Student: The target is a PDZ/DHR/GLGF domain protein from Ancylostoma: MSYETISVRMNRSDPSIRWGFTLRQQGNRIVVATVDRDSLSDKAGMKSGDEVDTVCGRNAVNMSVNEANSIVDSSYQEVHFNLRRWALSQLFRAETN

The starting binder is a nanobody: QVQLQESGGGLVQAGGSLRLSCAASGTTSGIFLYGWYRQAPGKERELVAGIVNDNLTHYADSVKSRFTISRDNAKNTVYLQMNSLKPEDTAVYYCAAKDRSNPNKFYWGQGTQVTVSS

In silico complex, binder last:
Amino acid sequence: MSYETISVRMNRSDPSIRWGFTLRQQGNRIVVATVDRDSLSDKAGMKSGDEVDTVCGRNAVNMSVNEANSIVDSSYQEVHFNLRRWALSQLFRAETN
Amino acid sequence: QVQLQESGGGLVQAGGSLRLSCAASGTTSGIFLYGWYRQAPGKERELVAGIVNDNLTHYADSVKSRFTISRDNAKNTVYLQMNSLKPEDTAVYYCAAKDRSNPNKFYWGQGTQVTVSS
């Protein structure tokens, strides 16, 4: 299997608490660009390079990163993501022997 | 379908620098991985540098700190900046890519020769 699916949920009591991640557009997909160390997103298991399959229940394929950010920004207490995480060691393996 | 074309290879003296380019064309919107591989005579093709989703880079130990992979999404081009070149870097360098729709398949360029003289 070239990737695994990761479900990440995080909660906050106050909108002034940052989630600790940033998103970037890559083609028709949204990718996690950064995850701040020890942030809510780091503790929830989000990693830089994860592709977003869903954001707060919404299909993120063909979604603009601006729309995804709006969904996250309008959330108060909880966000959740279904993420695709590529298995890097397998991905770069070229045929040998 | 994706086509890859390398350029920038050549003859360079040890200690020198060279920048390889790989232009991608065709259906490129699904490409999530680019890699540079090399193959010297009598050896197997080996990974040199790779980049996934613009920000996950990986380097072979033999080239770490000397080579840098980068990409320019506006030009659908990936680069390999090669510094402090050594004779053992002599090889044919291949650009590779993967599309999300078939992540087990590599698309390969035809290769560009890099020769590092002592």

Where do they meet?

Tutor: On the target's strands, around Gln26, Val31, Glu51 and Trp86, and its helix bearing Leu88, Leu91 and Phe92. The nanobody uses all three CDR loops and some framework, numbered sequentially along the chain. All structures and binding outcomes here are computed, not measured. Each variant changes the nanobody and is compared with the parent, the best design so far.

Student: Could Lys98Trp with Arg100Trp boost binding?

Tutor: No, predicted binding falls sharply. In the parent's CDR3, Lys98 hydrogen-bonds to the target's Leu91 backbone and Arg100 forms a salt bridge with its Glu51. The variant cannot be placed reliably, perhaps because tryptophans add bulk and remove charge.

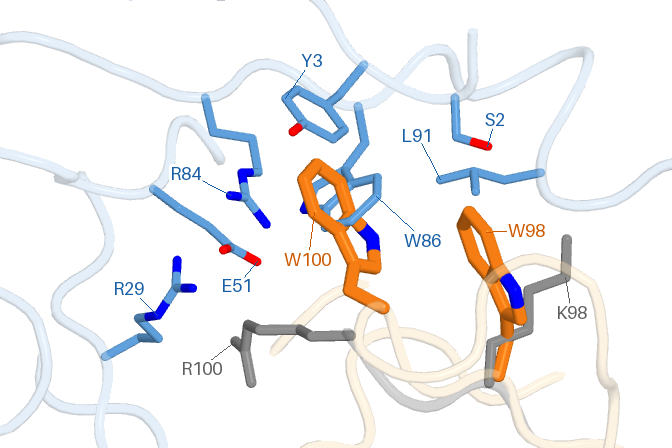
Lys98Trp and Arg100Trp laid onto the parent's pose, old side chains gray and new orange, with target Glu51, Trp86 and Leu91 in blue. Dashes in these pictures mark polar contacts in a single prediction; the discussion ignores those that don't recur across predictions.

Student: My colleague thinks Lys98Val binds more poorly than the parent. Is that true?

Tutor: No, predicted binding is comparable, so the parent stays. Valine loses the bond to target Leu91, but the pose shifts and framework Tyr37 bonds to that backbone instead of Phe92's. The lysine seems dispensable.

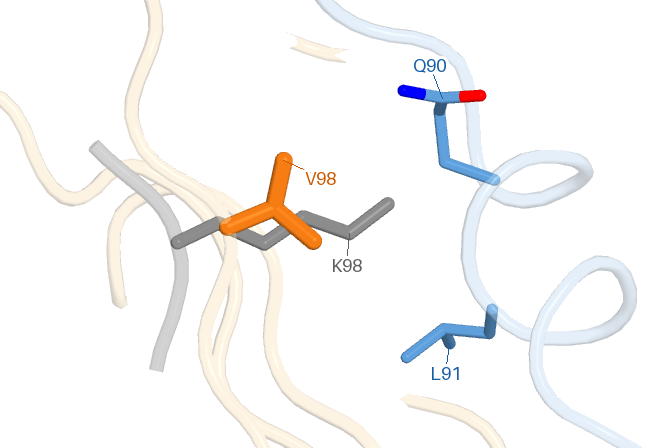
Lys98Val beside target Gln90 and Leu91.

Student: Can Phe32His with Asp54Arg be regarded as beneficial?

Tutor: No, the pair is predicted to be detrimental. Phe32 in CDR1 rests against the target's Trp86 and Leu91, while Asp54 in CDR2 skims its Arg24 and Gln26. The new pose is uncertain; histidine may be too polar, or arginine repelled by Arg24.

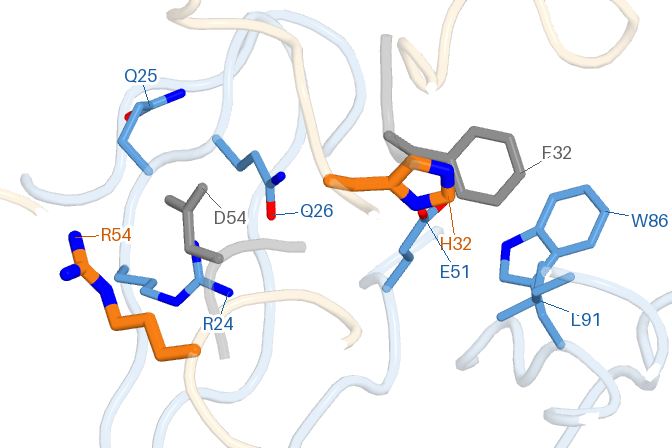
Phe32His and Asp54Arg near target Arg24, Gln26, Trp86 and Leu91.

Student: Is binding impaired by Leu33Val, Gly50Ala and Asn55Ser together?

Tutor: Not at all; predicted binding is enhanced, making this the parent. In CDR2, Ala50 presses on target Phe92, which glycine hardly reached, and Ser55 hydrogen-bonds to target Arg24 instead of Ala33 and Ser48. Val33 loses most of leucine's helix contact. Alanine may fill a gap, but the changes share the credit.

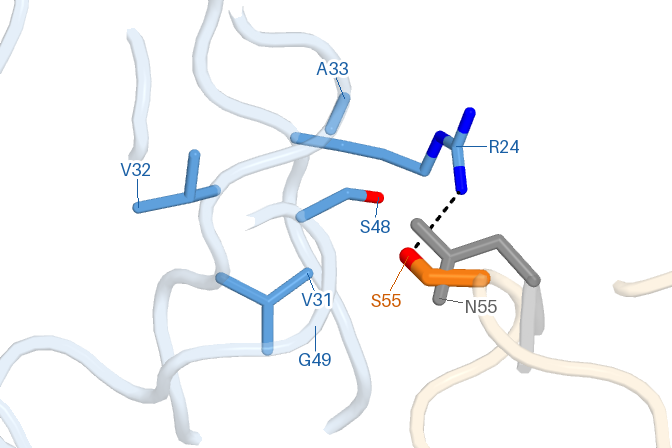
Asn55Ser among target Arg24, Ala33 and Ser48.

Student: Could reverting with Val33Leu boost binding?

Tutor: No, it likely stays level, so Val33 remains. Leucine regains the target's Leu91 and Phe92, but binder Val52 loses Phe92. The unchanged prediction suggests that position 50 or 55 drove the previous gain.

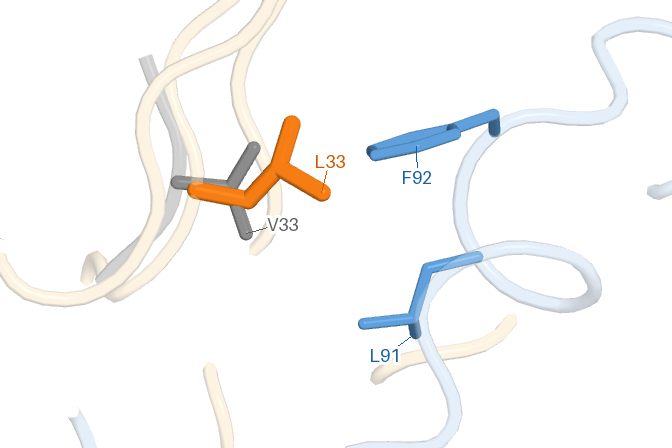
Val33Leu beside target Leu91 and Phe92.

Student: Is my colleague right that Gly30Trp with Phe32Val binds more poorly?

Tutor: Yes, far more poorly in the prediction, with no dependable pose. Gly30 only grazed target Asn28, so tryptophan might crowd that loop, while valine may be too short to cover the target's Trp86 and Leu91.

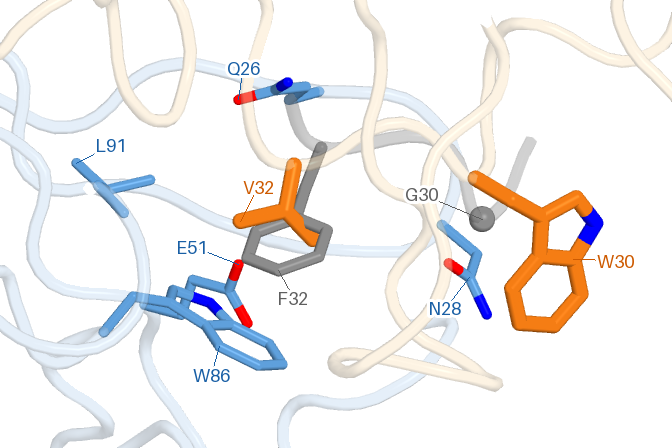
Gly30Trp and Phe32Val near target Asn28, Trp86 and Leu91.

Student: Would you call Ile31Leu, Leu56Arg and Pro103Ser beneficial?

Tutor: No, together they are predicted to be very detrimental. Position 31 loses its backbone bond to target Gln26, and Ser103 leaves target Trp86 for Met1. Arg56 keeps leucine's contact with target Leu88 and bonds to the Trp86 backbone, but gives up Gly49. That new bond apparently cannot offset the losses.

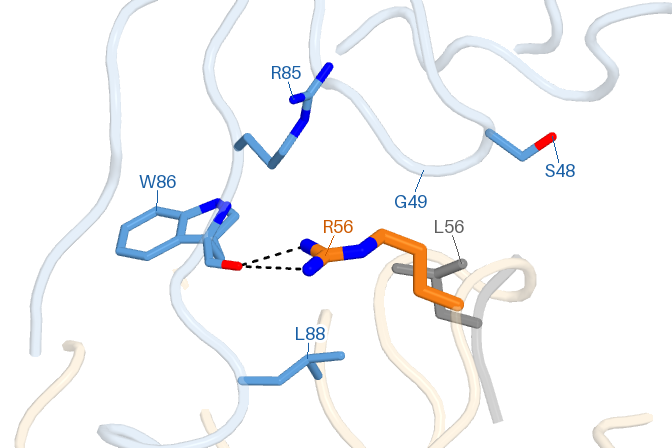
Leu56Arg near target Gly49, Trp86 and Leu88.

Student: Do Leu56Asn, Pro103Met and Asn104Tyr impair binding?

Tutor: Yes, predicted binding is severely impaired. Asn56 trades contact with the target's Gly49 and Leu88 for a bond to its Ser48 backbone. Met103 still meets target Trp86 and Tyr104 settles against Glu95, but binder Arg100 loses Trp86. Lost nonpolar contact or a loosened CDR3 could be responsible.

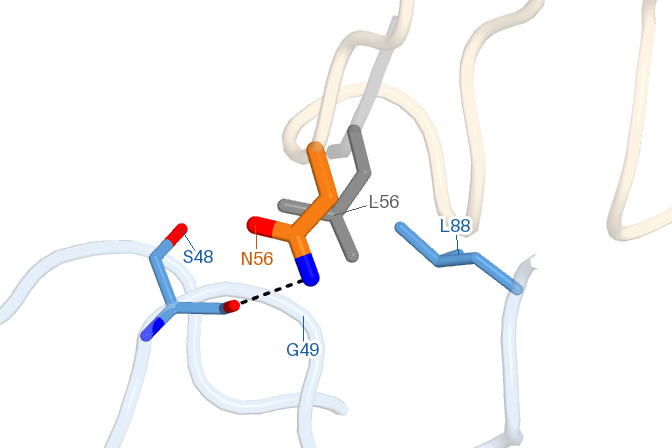
Leu56Asn near target Ser48, Gly49 and Leu88.

Student: Could Ser55Leu boost binding?

Tutor: Yes, it likely does, and this becomes the parent. Serine's hydrogen bond to target Arg24 gives way to leucine lying against Arg24, Val31 and Ala33. Burying this largely nonpolar patch seems worth more than a bond that water could also supply.

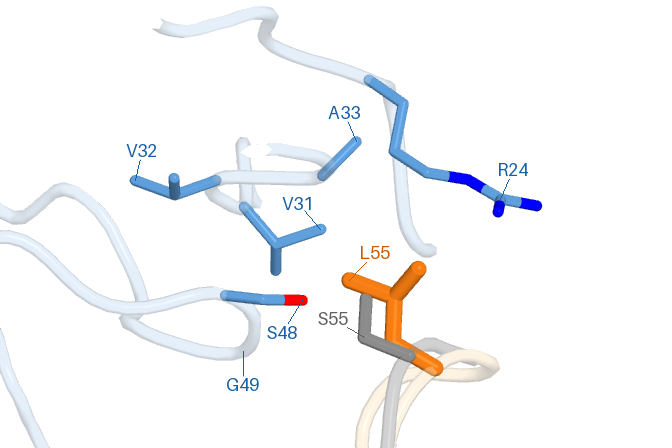
Ser55Leu among target Arg24, Val31 and Ala33.

Student: My colleague expects Val33Leu with Asp54Asn to bind more poorly. Your opinion?

Tutor: It is predicted to bind more strongly, and both changes carry forward. Leu33 firms up contact with target Phe92, which binder Tyr37 also leans on now. Asn54 eases away from target Gln26 as binder Asn53 moves onto it. Val33Leu alone was neutral earlier, hinting at a role for Asn54, though its faint contacts don't explain the gain.

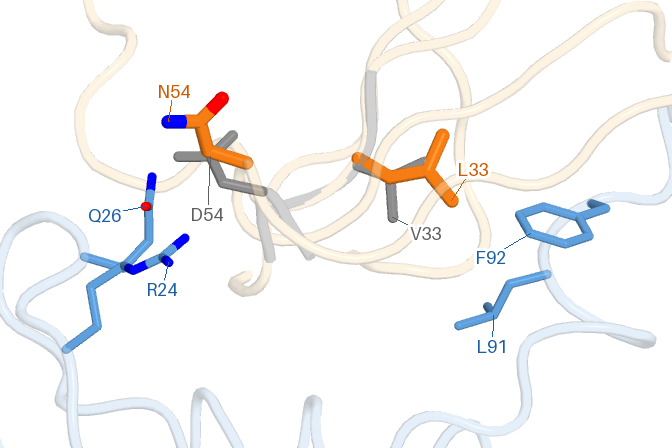
Val33Leu and Asp54Asn near target Arg24, Gln26, Leu91 and Phe92.

Student: Can Arg100Glu with Phe106Leu be regarded as beneficial?

Tutor: No, predicted binding drops steeply and the pose is unresolved. Arg100 sits near the target's like-charged Arg29 and Arg84, but pairs with its Glu51, which glutamate would presumably repel. Leu106 also removes the ring that lay against target Arg93.

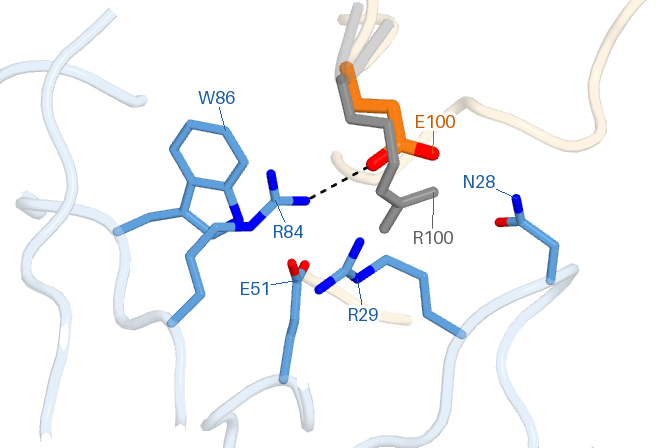
Arg100Glu near target Arg29, Glu51, Arg84 and Trp86.

Student: Is binding impaired by Phe32Tyr, Asn53Tyr and Phe106Leu?

Tutor: Yes, greatly, according to a prediction that settles on no clear pose. Asn53 fits against the target's Gln26 and Val31 and hydrogen-bonds to its Glu51. Tyrosine may be too large there, though the added hydroxyl at 32 or lost ring at 106 could also matter.

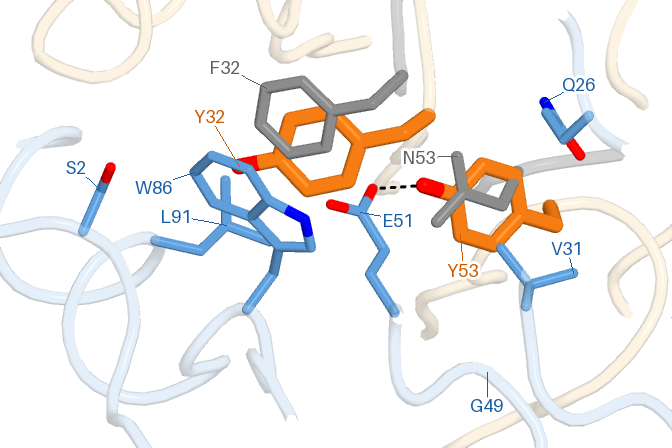
Phe32Tyr and Asn53Tyr near target Gln26, Val31, Glu51 and Trp86.

Student: Could Phe32Met with Leu33Val boost binding?

Tutor: No, it likely reduces it greatly. Met32 still reaches the target's Trp86 and Leu91, and Val33 meets its Leu91 and Phe92, so their contacts explain little. Since valine was tolerated earlier, I suspect the loss of the flat, rigid ring.

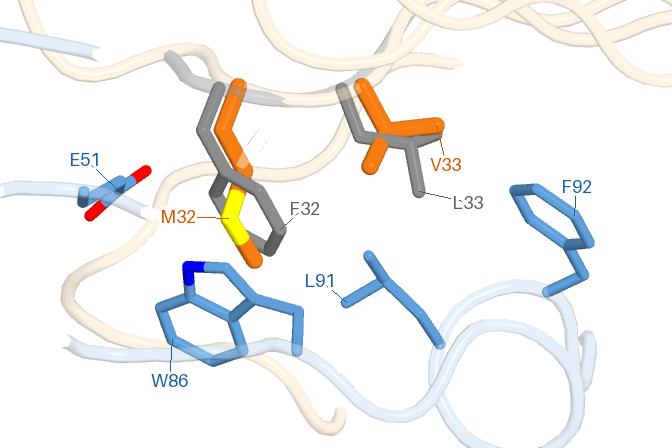
Phe32Met and Leu33Val near target Trp86, Leu91 and Phe92.

Student: Does the variant with His58Val, Arg100Ser and Asn104Arg bind more poorly, as my colleague thinks?

Tutor: Yes, the prediction agrees. Val58 keeps contact with target Phe92 and Ser100 with Trp86, but the Glu51 salt bridge goes, as does position 104's bond to target Ser2. The pose shifts, plausibly from losing those polar anchors.

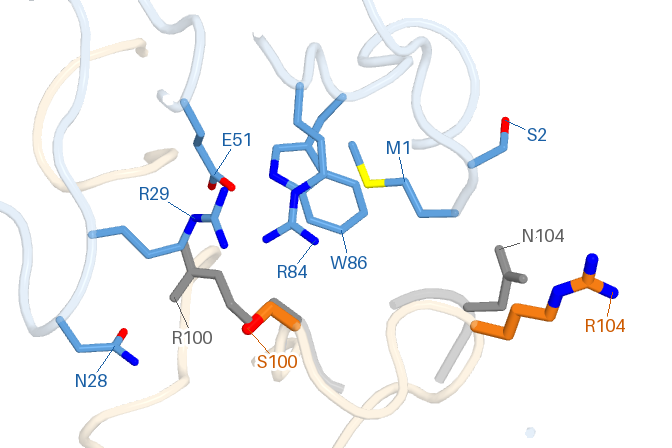
Arg100Ser and Asn104Arg near target Ser2, Glu51 and Trp86.

Student: Is Asn53Met with Phe106Tyr beneficial?

Tutor: No, it is predicted to be strongly detrimental. Met53 spreads over the target's Val31, Gly49, Glu51 and Trp86, but loses the bond to Glu51. Tyr106 leaves target Arg93 for Ala94 and a bond to the Leu91 backbone. Covering Glu51 without bonding to it may be costly.

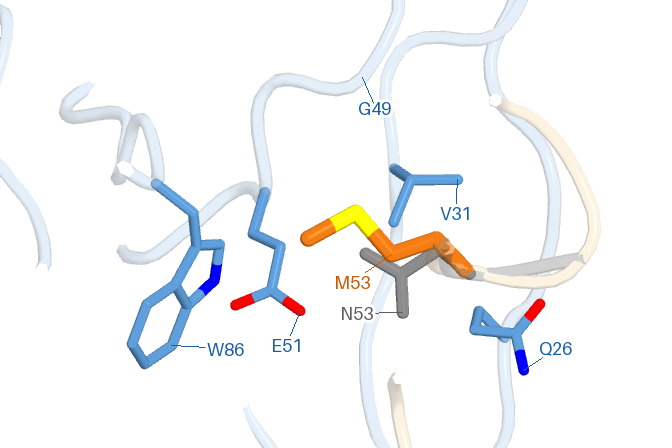
Asn53Met among target Val31, Gly49, Glu51 and Trp86.

Student: Is binding impaired by Asn53Gly alone?

Tutor: Yes, predicted binding falls a long way. Glycine loses the target's Val31 and the Glu51 bond, and scarcely reaches Gln26. New helix contacts elsewhere don't compensate. This isolates Asn53 as important, probably for both its fit and its amide.

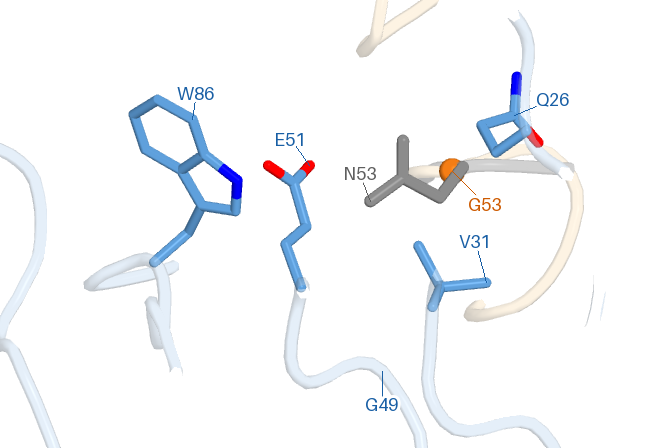
Asn53Gly near target Gln26, Val31 and Glu51.

Student: Could Leu33Arg, Leu55Phe and Pro103Ser boost binding?

Tutor: No, a large loss is predicted, without a trustworthy pose. In the parent these residues meet the target's Phe92, its Ala33, and its Ser2 and Trp86, respectively. Arginine may bring charge into a nonpolar spot, phenylalanine may not fit, and serine may loosen CDR3.

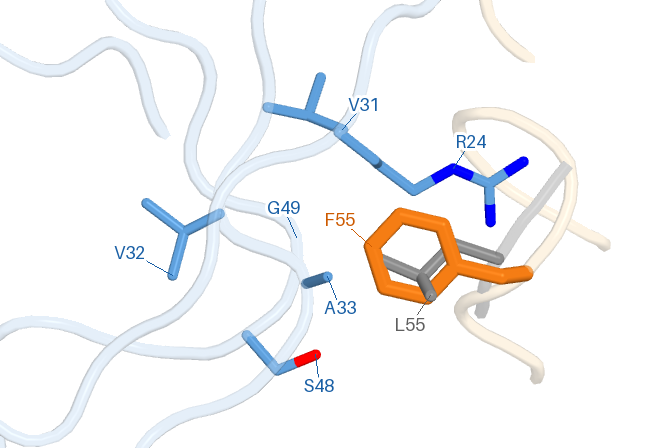
Leu55Phe near target Arg24, Val31 and Ala33.

Student: My colleague thinks Leu55Asp, His58Glu and Arg100Tyr together weaken binding. Do they?

Tutor: Yes, drastically in the model, which cannot position the variant with confidence. Acids replace residues touching the target's nonpolar Ala33 and Phe92, and tyrosine cannot form a salt bridge with its Glu51. Any of these might hurt.

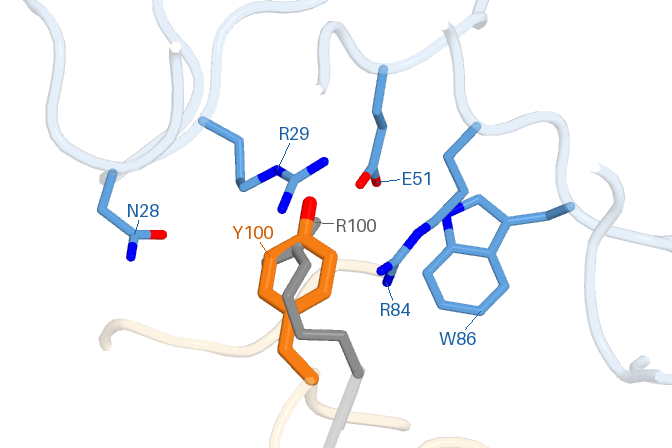
Arg100Tyr laid onto the parent's pose, near target Arg29, Glu51 and Trp86.

Student: Can Ala50Gly, Leu55Asn and Leu56Thr be regarded as beneficial?

Tutor: No, they are predicted to be highly detrimental, and the pose is doubtful. They strip nonpolar bulk from CDR2 where it met the target's Phe92, Ala33, Ser48 and Gly49, probably undoing earlier gains.

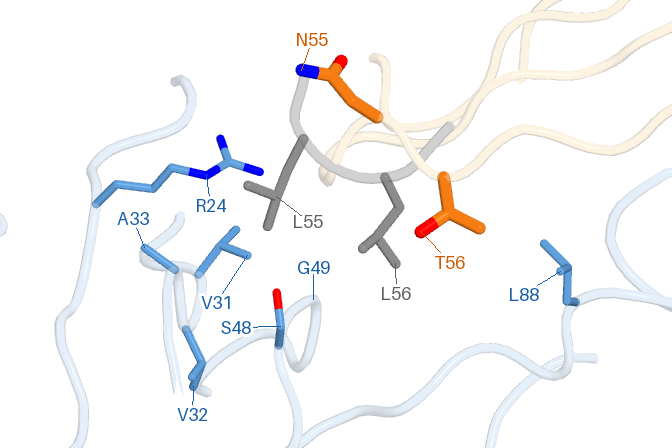
Leu55Asn and Leu56Thr near target Ala33, Ser48 and Gly49.

Student: Which design is best overall?

Tutor: The one carrying Gly50Ala, Asp54Asn and Asn55Leu, with Leu33 restored. It has a confidently modelled interface and is predicted to bind far better than the start: QVQLQESGGGLVQAGGSLRLSCAASGTTSGIFLYGWYRQAPGKERELVAAIVNNLLTHYADSVKSRFTISRDNAKNTVYLQMNSLKPEDTAVYYCAAKDRSNPNKFYWGQGTQVTVSS

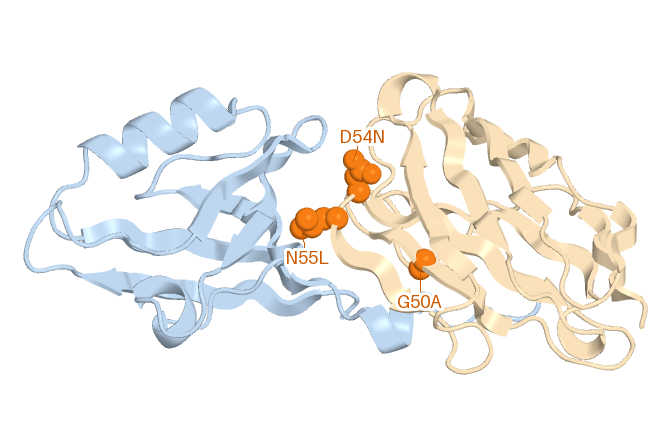
The final complex, target pale blue and binder pale orange, with side chains that differ from the start as orange spheres.

Student: What does this target want from a binder?

Tutor: The predictions favor nonpolar cover for its helix: binder Leu33, Tyr37, Leu47, Ala50, Val52 and His58 surround target Phe92, while Phe32 spans Trp86 and Leu91. On its strands, they favor leucine at binder position 55 beside Ala33, and two partners for Glu51, the compact amide of Asn53 and the positive charge of Arg100. Binder position 33 can accept valine, as could 98 in the starting design.

The single changes at 53 and 55 give the firmest evidence. Phe32, Leu56, Arg100, Pro103 and Phe106 were only replaced alongside other residues, always with a predicted loss, so keeping them is prudent. Above all, the predictions favor avoiding charge against the nonpolar patches and any change that costs target Glu51 a partner.